Side-chain changes in a nanobody designed against an Acidobacteriota mRNA interferase

The target is an mRNA interferase from Acidobacteriota, possibly a single domain of it.

Target sequence: MATLVGGPPPPPQPWRGEIWFVPFPSDPPGKFERPVVVISPDTRNQHPRADTVLVVPLSTTVRSSPTHITMKPGETGLDYVCDIQAESITTIRKETLRRPRTATRRLGEAQIREIARCVVKALGFLPDGL

Starting nanobody, numbered sequentially rather than by an antibody scheme: EVQLVESGGGLVQPGGSLRLSCAASGGTSGNYQMGWFRQAPGKEREFVAAIVWTSGTTAYADSVKGRFTISADNSKNTAYLQMNSLKPEDTAVYYCAKKQDFSPWDWGQGTLVTVSS

Predicted structure:
């Protein structure tokens, strides 16, 4: 019956800087969802025909790195210390995004620019001009 | 099963100091964080300080930064919270907490800190 009505509801359309959760099938049994930051531009994020977004993951393995940004509790809407791992930037299908149980947090423009600088560093370039 | 035992709470005058301890047993290997949260009457539990066990990275709430110091003793599986320059606003039940990877926080029983003249 659902196939006769026009299909499933549309996937989430996130805003740049928002923290969402993504299930990672390669994780060990016990299916962990990991927090990610949406870093693709809103022209893609909000476009009804774009199926994917670019994200960077957060990790509880907090280690110093030129491509990591350490976040304290509250800054991400999460209640623990984590690293944003810019070198792990990846494409995720919008349909896999899950909202946090609390209100979705959105990083500010300065934080998004810092992530972008870390992505540039991960590619082996100096982030001058960002 | 993780168990967390807090100690060191009490009554102290404004400007005074206290040192809280939290001994952890069970499930204490691998990647984890220990921290302190507090809850004043009528308020939600709020973050105070955390330490990532493997790296020693620390984080503090803005309201306590510069006054409180979190530290760890690996040989005793114990986290400490040194609280200096205490203010009446610091009055709360202080909870030790431990987080293993992405699992929910495990909580201690809480210890009362009262800052009053």
């Amino acid at each position: 019956m659902a196939t006769l009505v026009g299909g499933p509801p549309p996937p989430p359309q996130p805003w740049r800087g928002e923290i969402w959760f993504v299930p990672f099938p390669s994780d060990p049994p016990g299916k962990f969802e990991r927090p990610v930051v949406v870093i693709s531009p809103d022209t893609r994020n909000q476009h009804p025909r774009a199926d994917t977004v670019l994200v960077v993951p957060l990790s509880t393995t907090v280690r110093s790195s030129p491509t990591h940004i350490t976040m304290k509790p509250g800054e991400t809407g999460l209640d623990y210390v984590c690293d944003i791992q810019a070198e792990s930037i990846t494409t995720i299908r919008k349909e896999t995004l899950r909202r946090p149980r609390t209100a979705t947090r959105r990083l500010g423009e300065a934080q998004i620019r810092e992530i972008a600088r870390c992505v540039v560093k991960a590619l082996g370039f100096l982030p001058d001009g960002l | 099963e993780v168990q967390l035992v807090e100690s060191g709470g009490g009554l102290v005058q404004p400007g005074g100091s206290l040192r809280l301890s939290c001994a952890a047993s069970g499930g204490t290997s691998g990647n984890y964080q220990m921290g302190w949260f507090r809850q004043a009457p009528g308020k939600e539990r709020e973050f105070v300080a955390a330490i990532v066990w493997t790296s020693g990275t620390t984080a503090y709430a803005d309201s306590v930064k510069g006054r409180f110091t979190i530290s760890a003793d690996n040989s005793k599986n114990t986290a400490y919270l040194q609280m200096n320059s205490l203010k009446p606003e610091d009055t709360a039940v202080y909870y030790c907490a431990k987080k293993q990877d992405f699992s929910p926080w495990d909580w201690g029983q809480g210890t009362l800190v009262t800052v009053s003249s």

All structures and effects on binding described here come from computation, not experiment.

The first trial, with the starting nanobody as the template, is W105F in CDR3. The binder's W105 rests against target D79 and Y80 and hydrogen bonds to both the side chain and backbone of D79. The change is predicted to impair binding, and the template stays. The variant cannot be placed on the target with confidence. Phenylalanine is still aromatic, but it is smaller and lacks the indole NH, so lost surface or lost hydrogen bonding could be responsible.

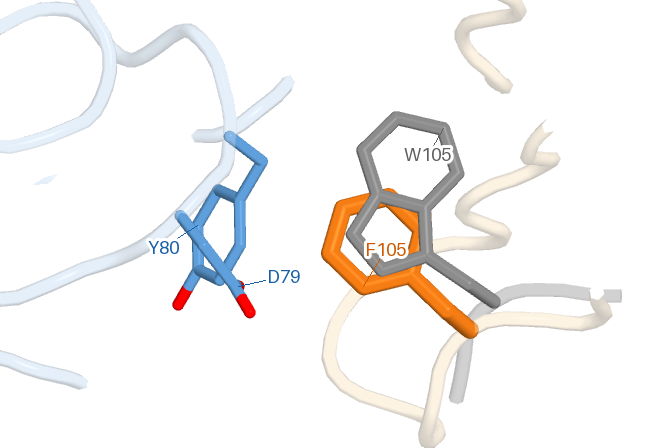
W105F near target D79 and Y80, with the old side chain in gray, the new one in orange and target residues in blue. Only one of the repeated predictions is pictured each time, with dashes for its possible hydrogen bonds; the discussion ignores those that don't recur across predictions.

Next is Q100K, at a CDR3 position that has no consistent contact with the target. The variant ranks about level with the template and is not kept. The lysine finds no steady partner either, which may be why the added charge matters little. Next door, binder D101 loses its hydrogen bond to target T60 with no evident net cost.

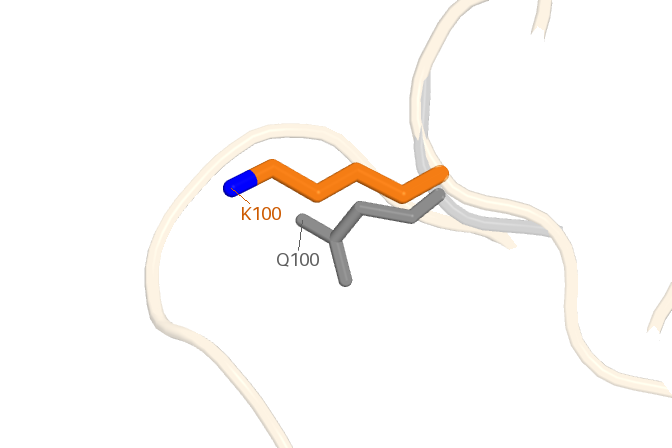
Q100K, with no target residue near enough to be drawn.

S55R alters a CDR2 serine that hydrogen bonds to the backbone of target V62. It underperforms in silico and is dropped. No reliable pose emerges. Serine holds its hydroxyl close to the main chain, and a long, charged arginine probably cannot reproduce such a short-range bond.

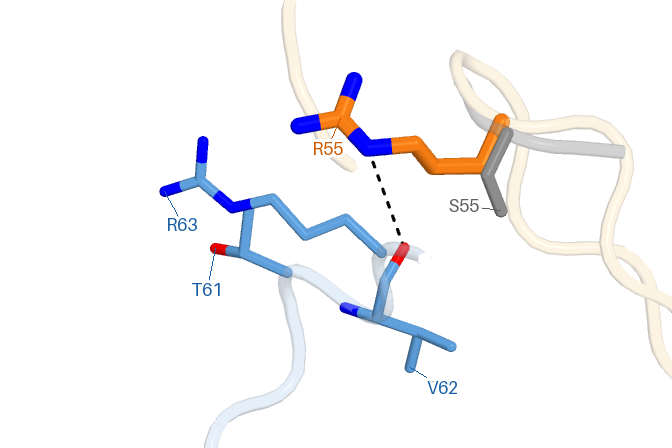
S55R beside target T61, V62 and R63.

F102W enlarges a CDR3 ring that sits among target R34, P35, S59, T60 and Y80. This variant ranks far lower, so F102 remains. Its position on the target is uncertain. With neighbors on several sides, the site likely has too little room for the larger indole.

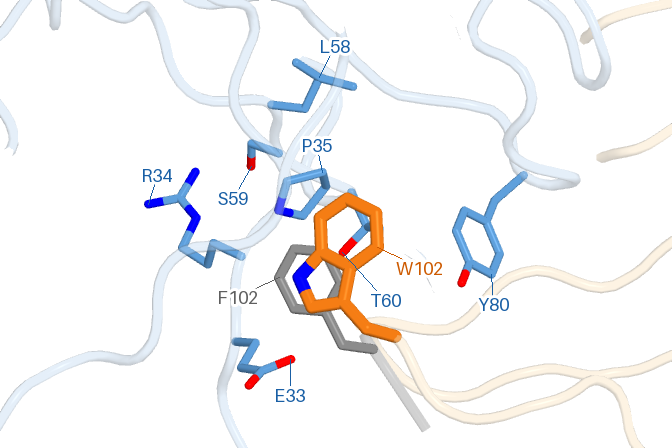
F102W among target residues including R34, P35, S59, T60 and Y80.

K99G removes a CDR3 side chain that lies against target Y80. The change is predicted to improve binding and becomes the template. Glycine only grazes Y80, but CDR1 engages more closely: binder N31 gains a hydrogen bond to the backbone of target T61, while binder Q33 gains one to the backbone of target T60 and now meets Y80. In exchange, binder D101 loses its hydrogen bond to T60, F102 leaves target R34, and W105 loses its bond to the side chain of target D79. The lysine may have been acting as a spacer, keeping the loops from settling around Y80.

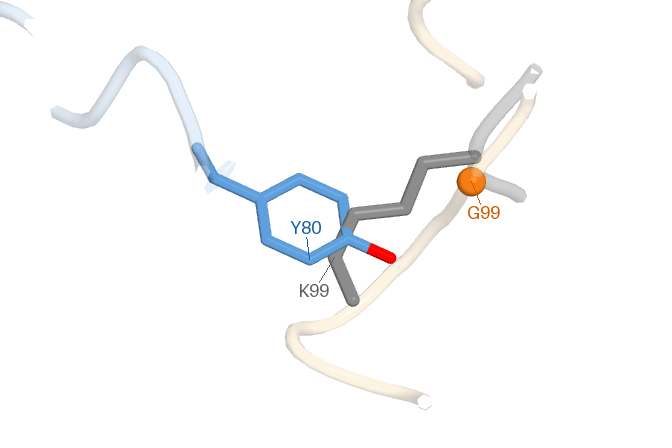
K99G next to target Y80.

On the K99G template, S103T adds a methyl group to a CDR3 residue whose backbone hydrogen bonds to target Y80. The ranking is essentially unchanged, and serine stays. Threonine makes the same bond, as is reasonable for an interaction that uses the binder's main chain.

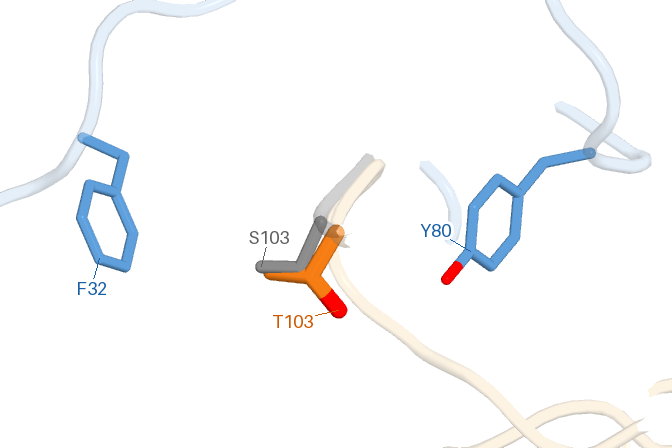
S103T near target F32 and Y80.

W105Q replaces the tryptophan, which still lies against target D79 and Y80, with a flexible amide. It underperforms by a wide margin in silico and is discarded. The model gives no dependable arrangement of the complex. Glutamine can donate hydrogen bonds but has no ring, while the phenylalanine tried earlier has a ring but no donor. Together they suggest that the broad indole, which offers both, is hard to replace.

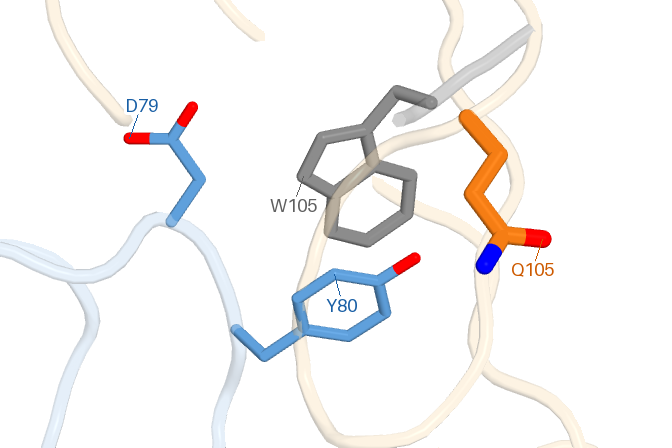
W105Q overlaid on the template's pose, with target D79 and Y80.

F102L acts on the phenylalanine, now enclosed by target P35, L58, S59, T60, L78, Y80 and C82. The variant ranks lower and is not carried forward. Leucine still reaches P35, T60, L78 and Y80 but loses L58, S59 and C82, and the backbone of binder D101 no longer hydrogen bonds to T60. Leucine appears to suit this largely hydrophobic pocket chemically while leaving part of it unfilled.

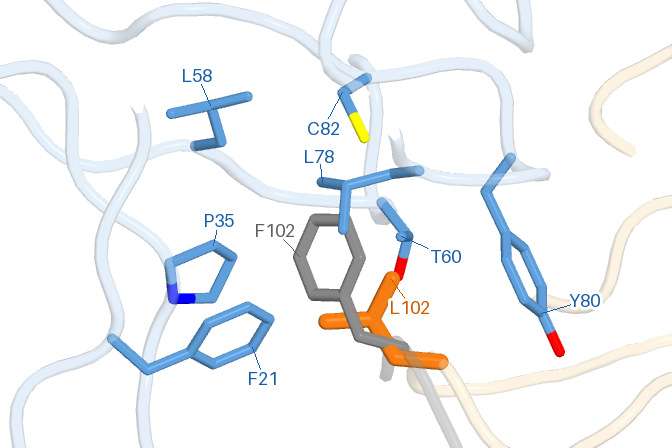
F102L among target residues including P35, L58, T60, L78, Y80 and C82.

Q33Y moves the trials to CDR1. Binder Q33 hydrogen bonds to the backbones of target T60 and V81 and lies against Y80 and V81. The change is predicted to impair binding severely, and the template is kept. The variant has no well-defined pose. A glutamine amide can both donate and accept hydrogen bonds, letting it bridge separate stretches of backbone, and a bulky, rigid tyrosine probably cannot fit that geometry.

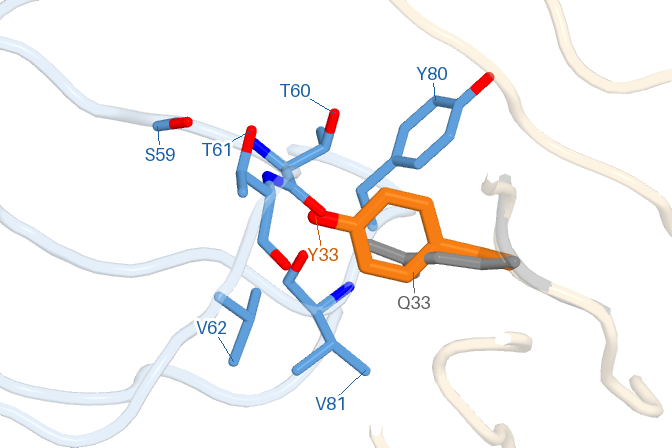
Q33Y overlaid on the template's pose, near target T60, Y80 and V81.

F102Q puts a polar side chain in place of the ring held by target P35, L58, L78, Y80 and their neighbors. It ranks far below the template and is set aside. No convincing placement is found. Burying an amide costs its interactions with water, and this pocket likely offers few partners to compensate.

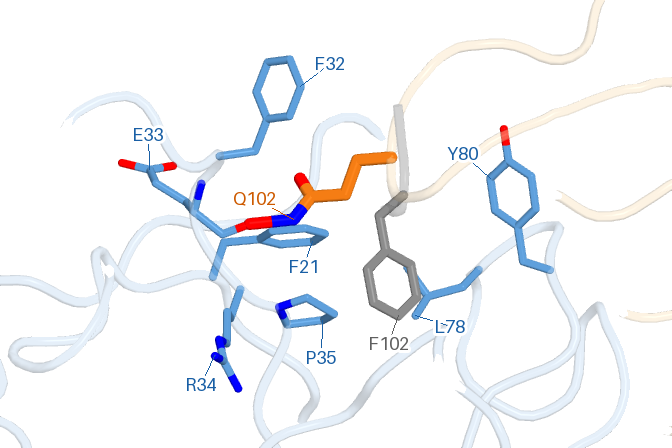
F102Q among target residues including F32, P35, L78 and Y80.

F102T exchanges the same ring, in the same target pocket, for a short, branched side chain. The predicted loss of binding is large, so phenylalanine stays. The pose is again unresolved. Threonine is probably both too small and too polar. Of the replacements at this position, only leucine keeps a defined pose, which points to a need for hydrophobic bulk within a narrow size range.

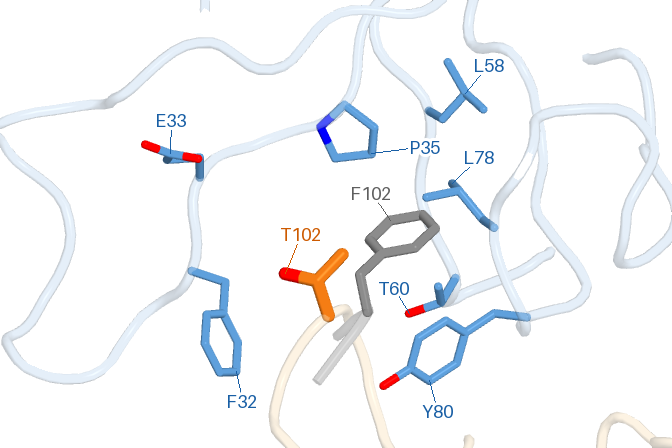
F102T among target residues including P35, L58, T60, L78 and Y80.

Q100K is now made on the K99G template, where the backbone of binder Q100 hydrogen bonds to target Y80. It outperforms the template in silico and is adopted, giving K99G+Q100K. Lysine keeps the backbone bond without gaining a contact, and binder V52 loses touch with target V81, so the contacts do not explain the gain. The same change was neutral beside K99, which suggests that its value depends on the surrounding loop.

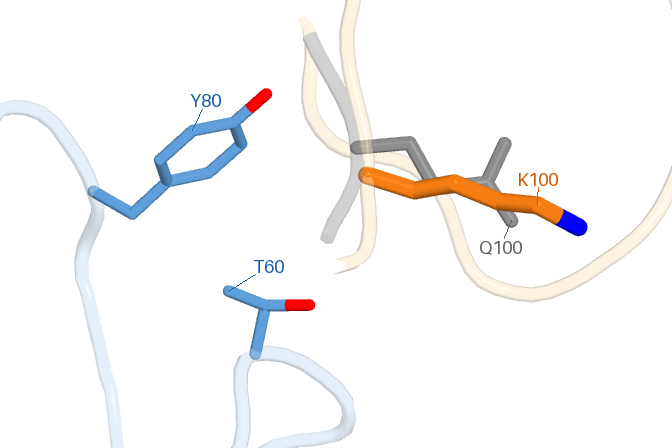
Q100K near target T60 and Y80.

G99S gives a small side chain to the binder glycine that only brushes target Y80. The variant ranks far lower, and glycine is retained. Serine does press against Y80, and binder V52 regains target V81. However, hydrogen bonds disappear between binder N31 and the backbone of target T61, between binder Q33 and the backbone of target T60, and between the backbone of binder K100 and Y80. The lost CDR1 bonds are the ones that came with K99G, supporting the idea that even a small side chain here obstructs the close fit.

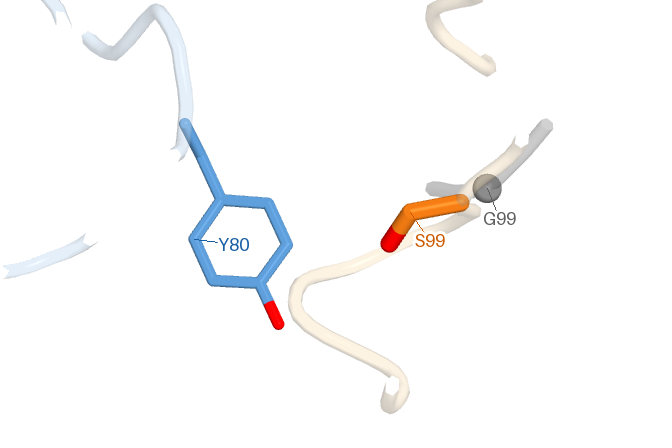
G99S next to target Y80.

Q33Y is repeated on K99G+Q100K, where the glutamine still links the backbones of target T60 and V81 and touches Y80 and V81. It underperforms heavily in silico and is not kept. As before, the variant cannot be positioned reliably. The lysine at binder position 100 does not seem to relax the need for the bridging amide.

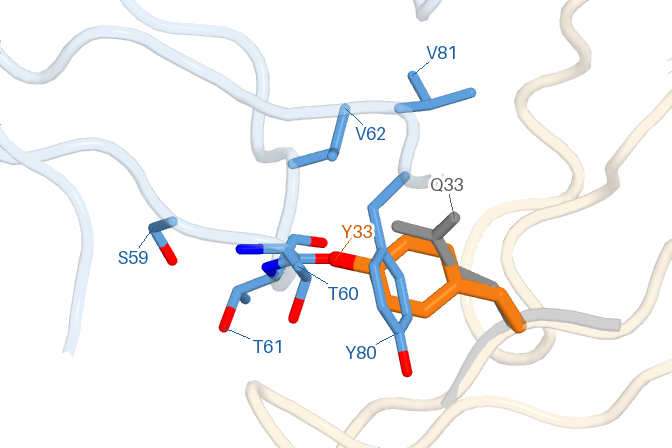
Q33Y overlaid on the template's pose, with target T60, Y80 and V81 among the residues drawn.

S103Q lengthens a binder serine that now touches target F32 as well as making its backbone hydrogen bond to target Y80. The change is predicted to improve binding, and the template becomes K99G+Q100K+S103Q. Glutamine has the same partners, so the cause is not evident from the contacts. Its longer chain might cover the F32 ring better than serine or the similarly short threonine can, although threonine was tried on an earlier template.

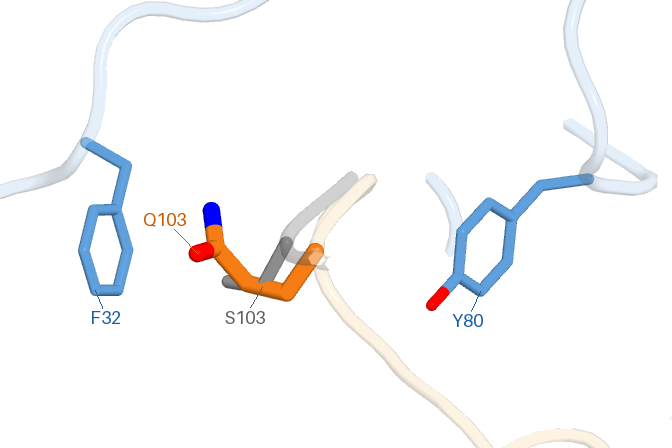
S103Q near target F32 and Y80.

T57I makes a CDR2 residue that leans on target V62 more hydrophobic. It ranks about the same as the template and is not adopted. Isoleucine keeps V62 and also reaches target R63, while binder N31 loses its hydrogen bond to the backbone of target T61. The gain and the loss may cancel.

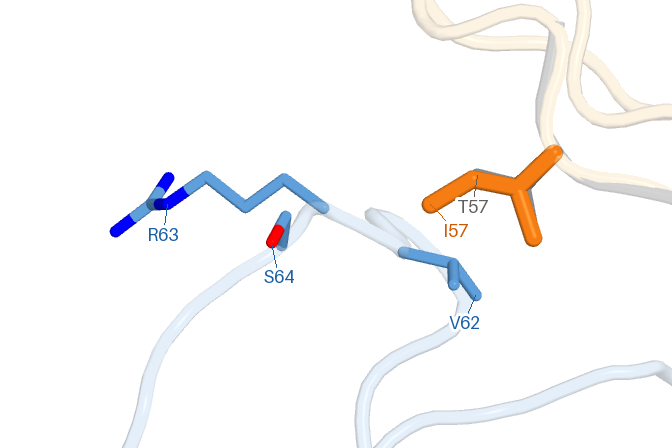
T57I beside target V62, R63 and S64.

G99L places a large hydrophobic side chain where the binder's glycine makes only faint contact with target Y80. The variant ranks far lower, leaving the template as it is. It yields no trustworthy pose. Lysine, serine and leucine differ widely in chemistry, yet all fare worse than glycine, so the position probably needs empty space or a backbone shape that glycine adopts most easily.

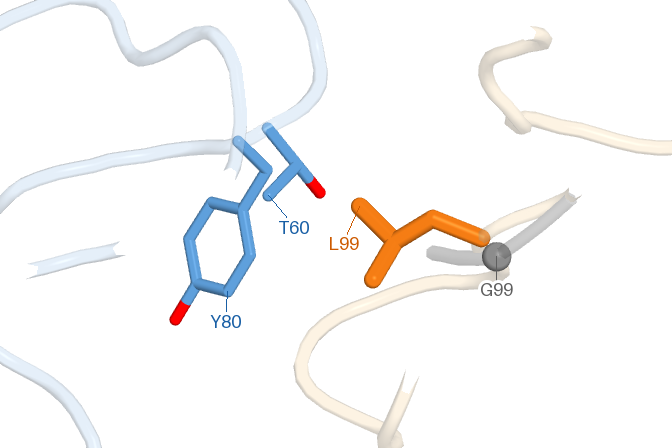
G99L near target T60 and Y80.

The best design is K99G+Q100K+S103Q, which ranks far higher than the starting nanobody and has a confidently modelled interface.

Final sequence: EVQLVESGGGLVQPGGSLRLSCAASGGTSGNYQMGWFRQAPGKEREFVAAIVWTSGTTAYADSVKGRFTISADNSKNTAYLQMNSLKPEDTAVYYCAKGKDFQPWDWGQGTLVTVSS

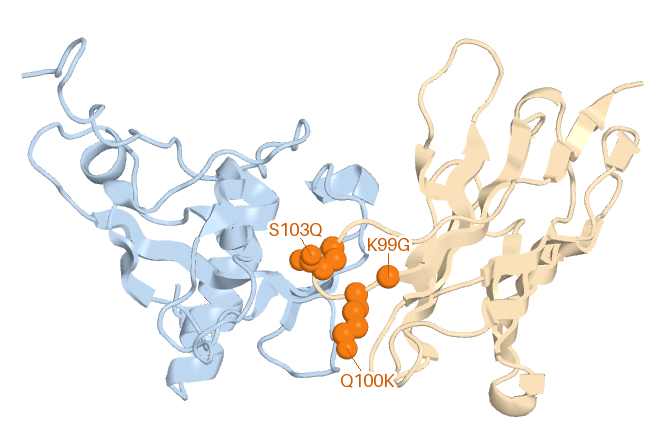
The whole final complex, with the target in pale blue, the binder in pale orange and the side chains that differ from the start as orange spheres.

The predictions favor a binder that fits closely around the target loop from L78 to V81 and the stretch from L58 to V62. Phenylalanine at binder position 102 fills the pocket formed by target P35, L58, S59, T60, L78, Y80 and C82. Tryptophan at 105 covers target D79 and Y80 and bonds to the D79 backbone, and glutamine at 33 bridges the backbones of target T60 and V81. Glycine at 99 appears to allow this fit, with main-chain hydrogen bonds from binder residues 100 and 103 to target Y80 and from 101 to target T60. Lysine at 100, once G99 is present, and glutamine at 103, beside target F32, are also favored, for less certain reasons.

Around this core, binder N31 bonds to the target T61 backbone, binder V52 and T57 meet target V62, and framework F47 touches target P73 and V81. Framework D62 forms a salt bridge with target K72. Of these supporting positions only 57 is varied, and it accepts isoleucine about as well as threonine. The predictions argue against a side chain at binder position 99, a larger, smaller or polar residue at 102, phenylalanine or glutamine at 105, tyrosine at 33 and arginine at 55.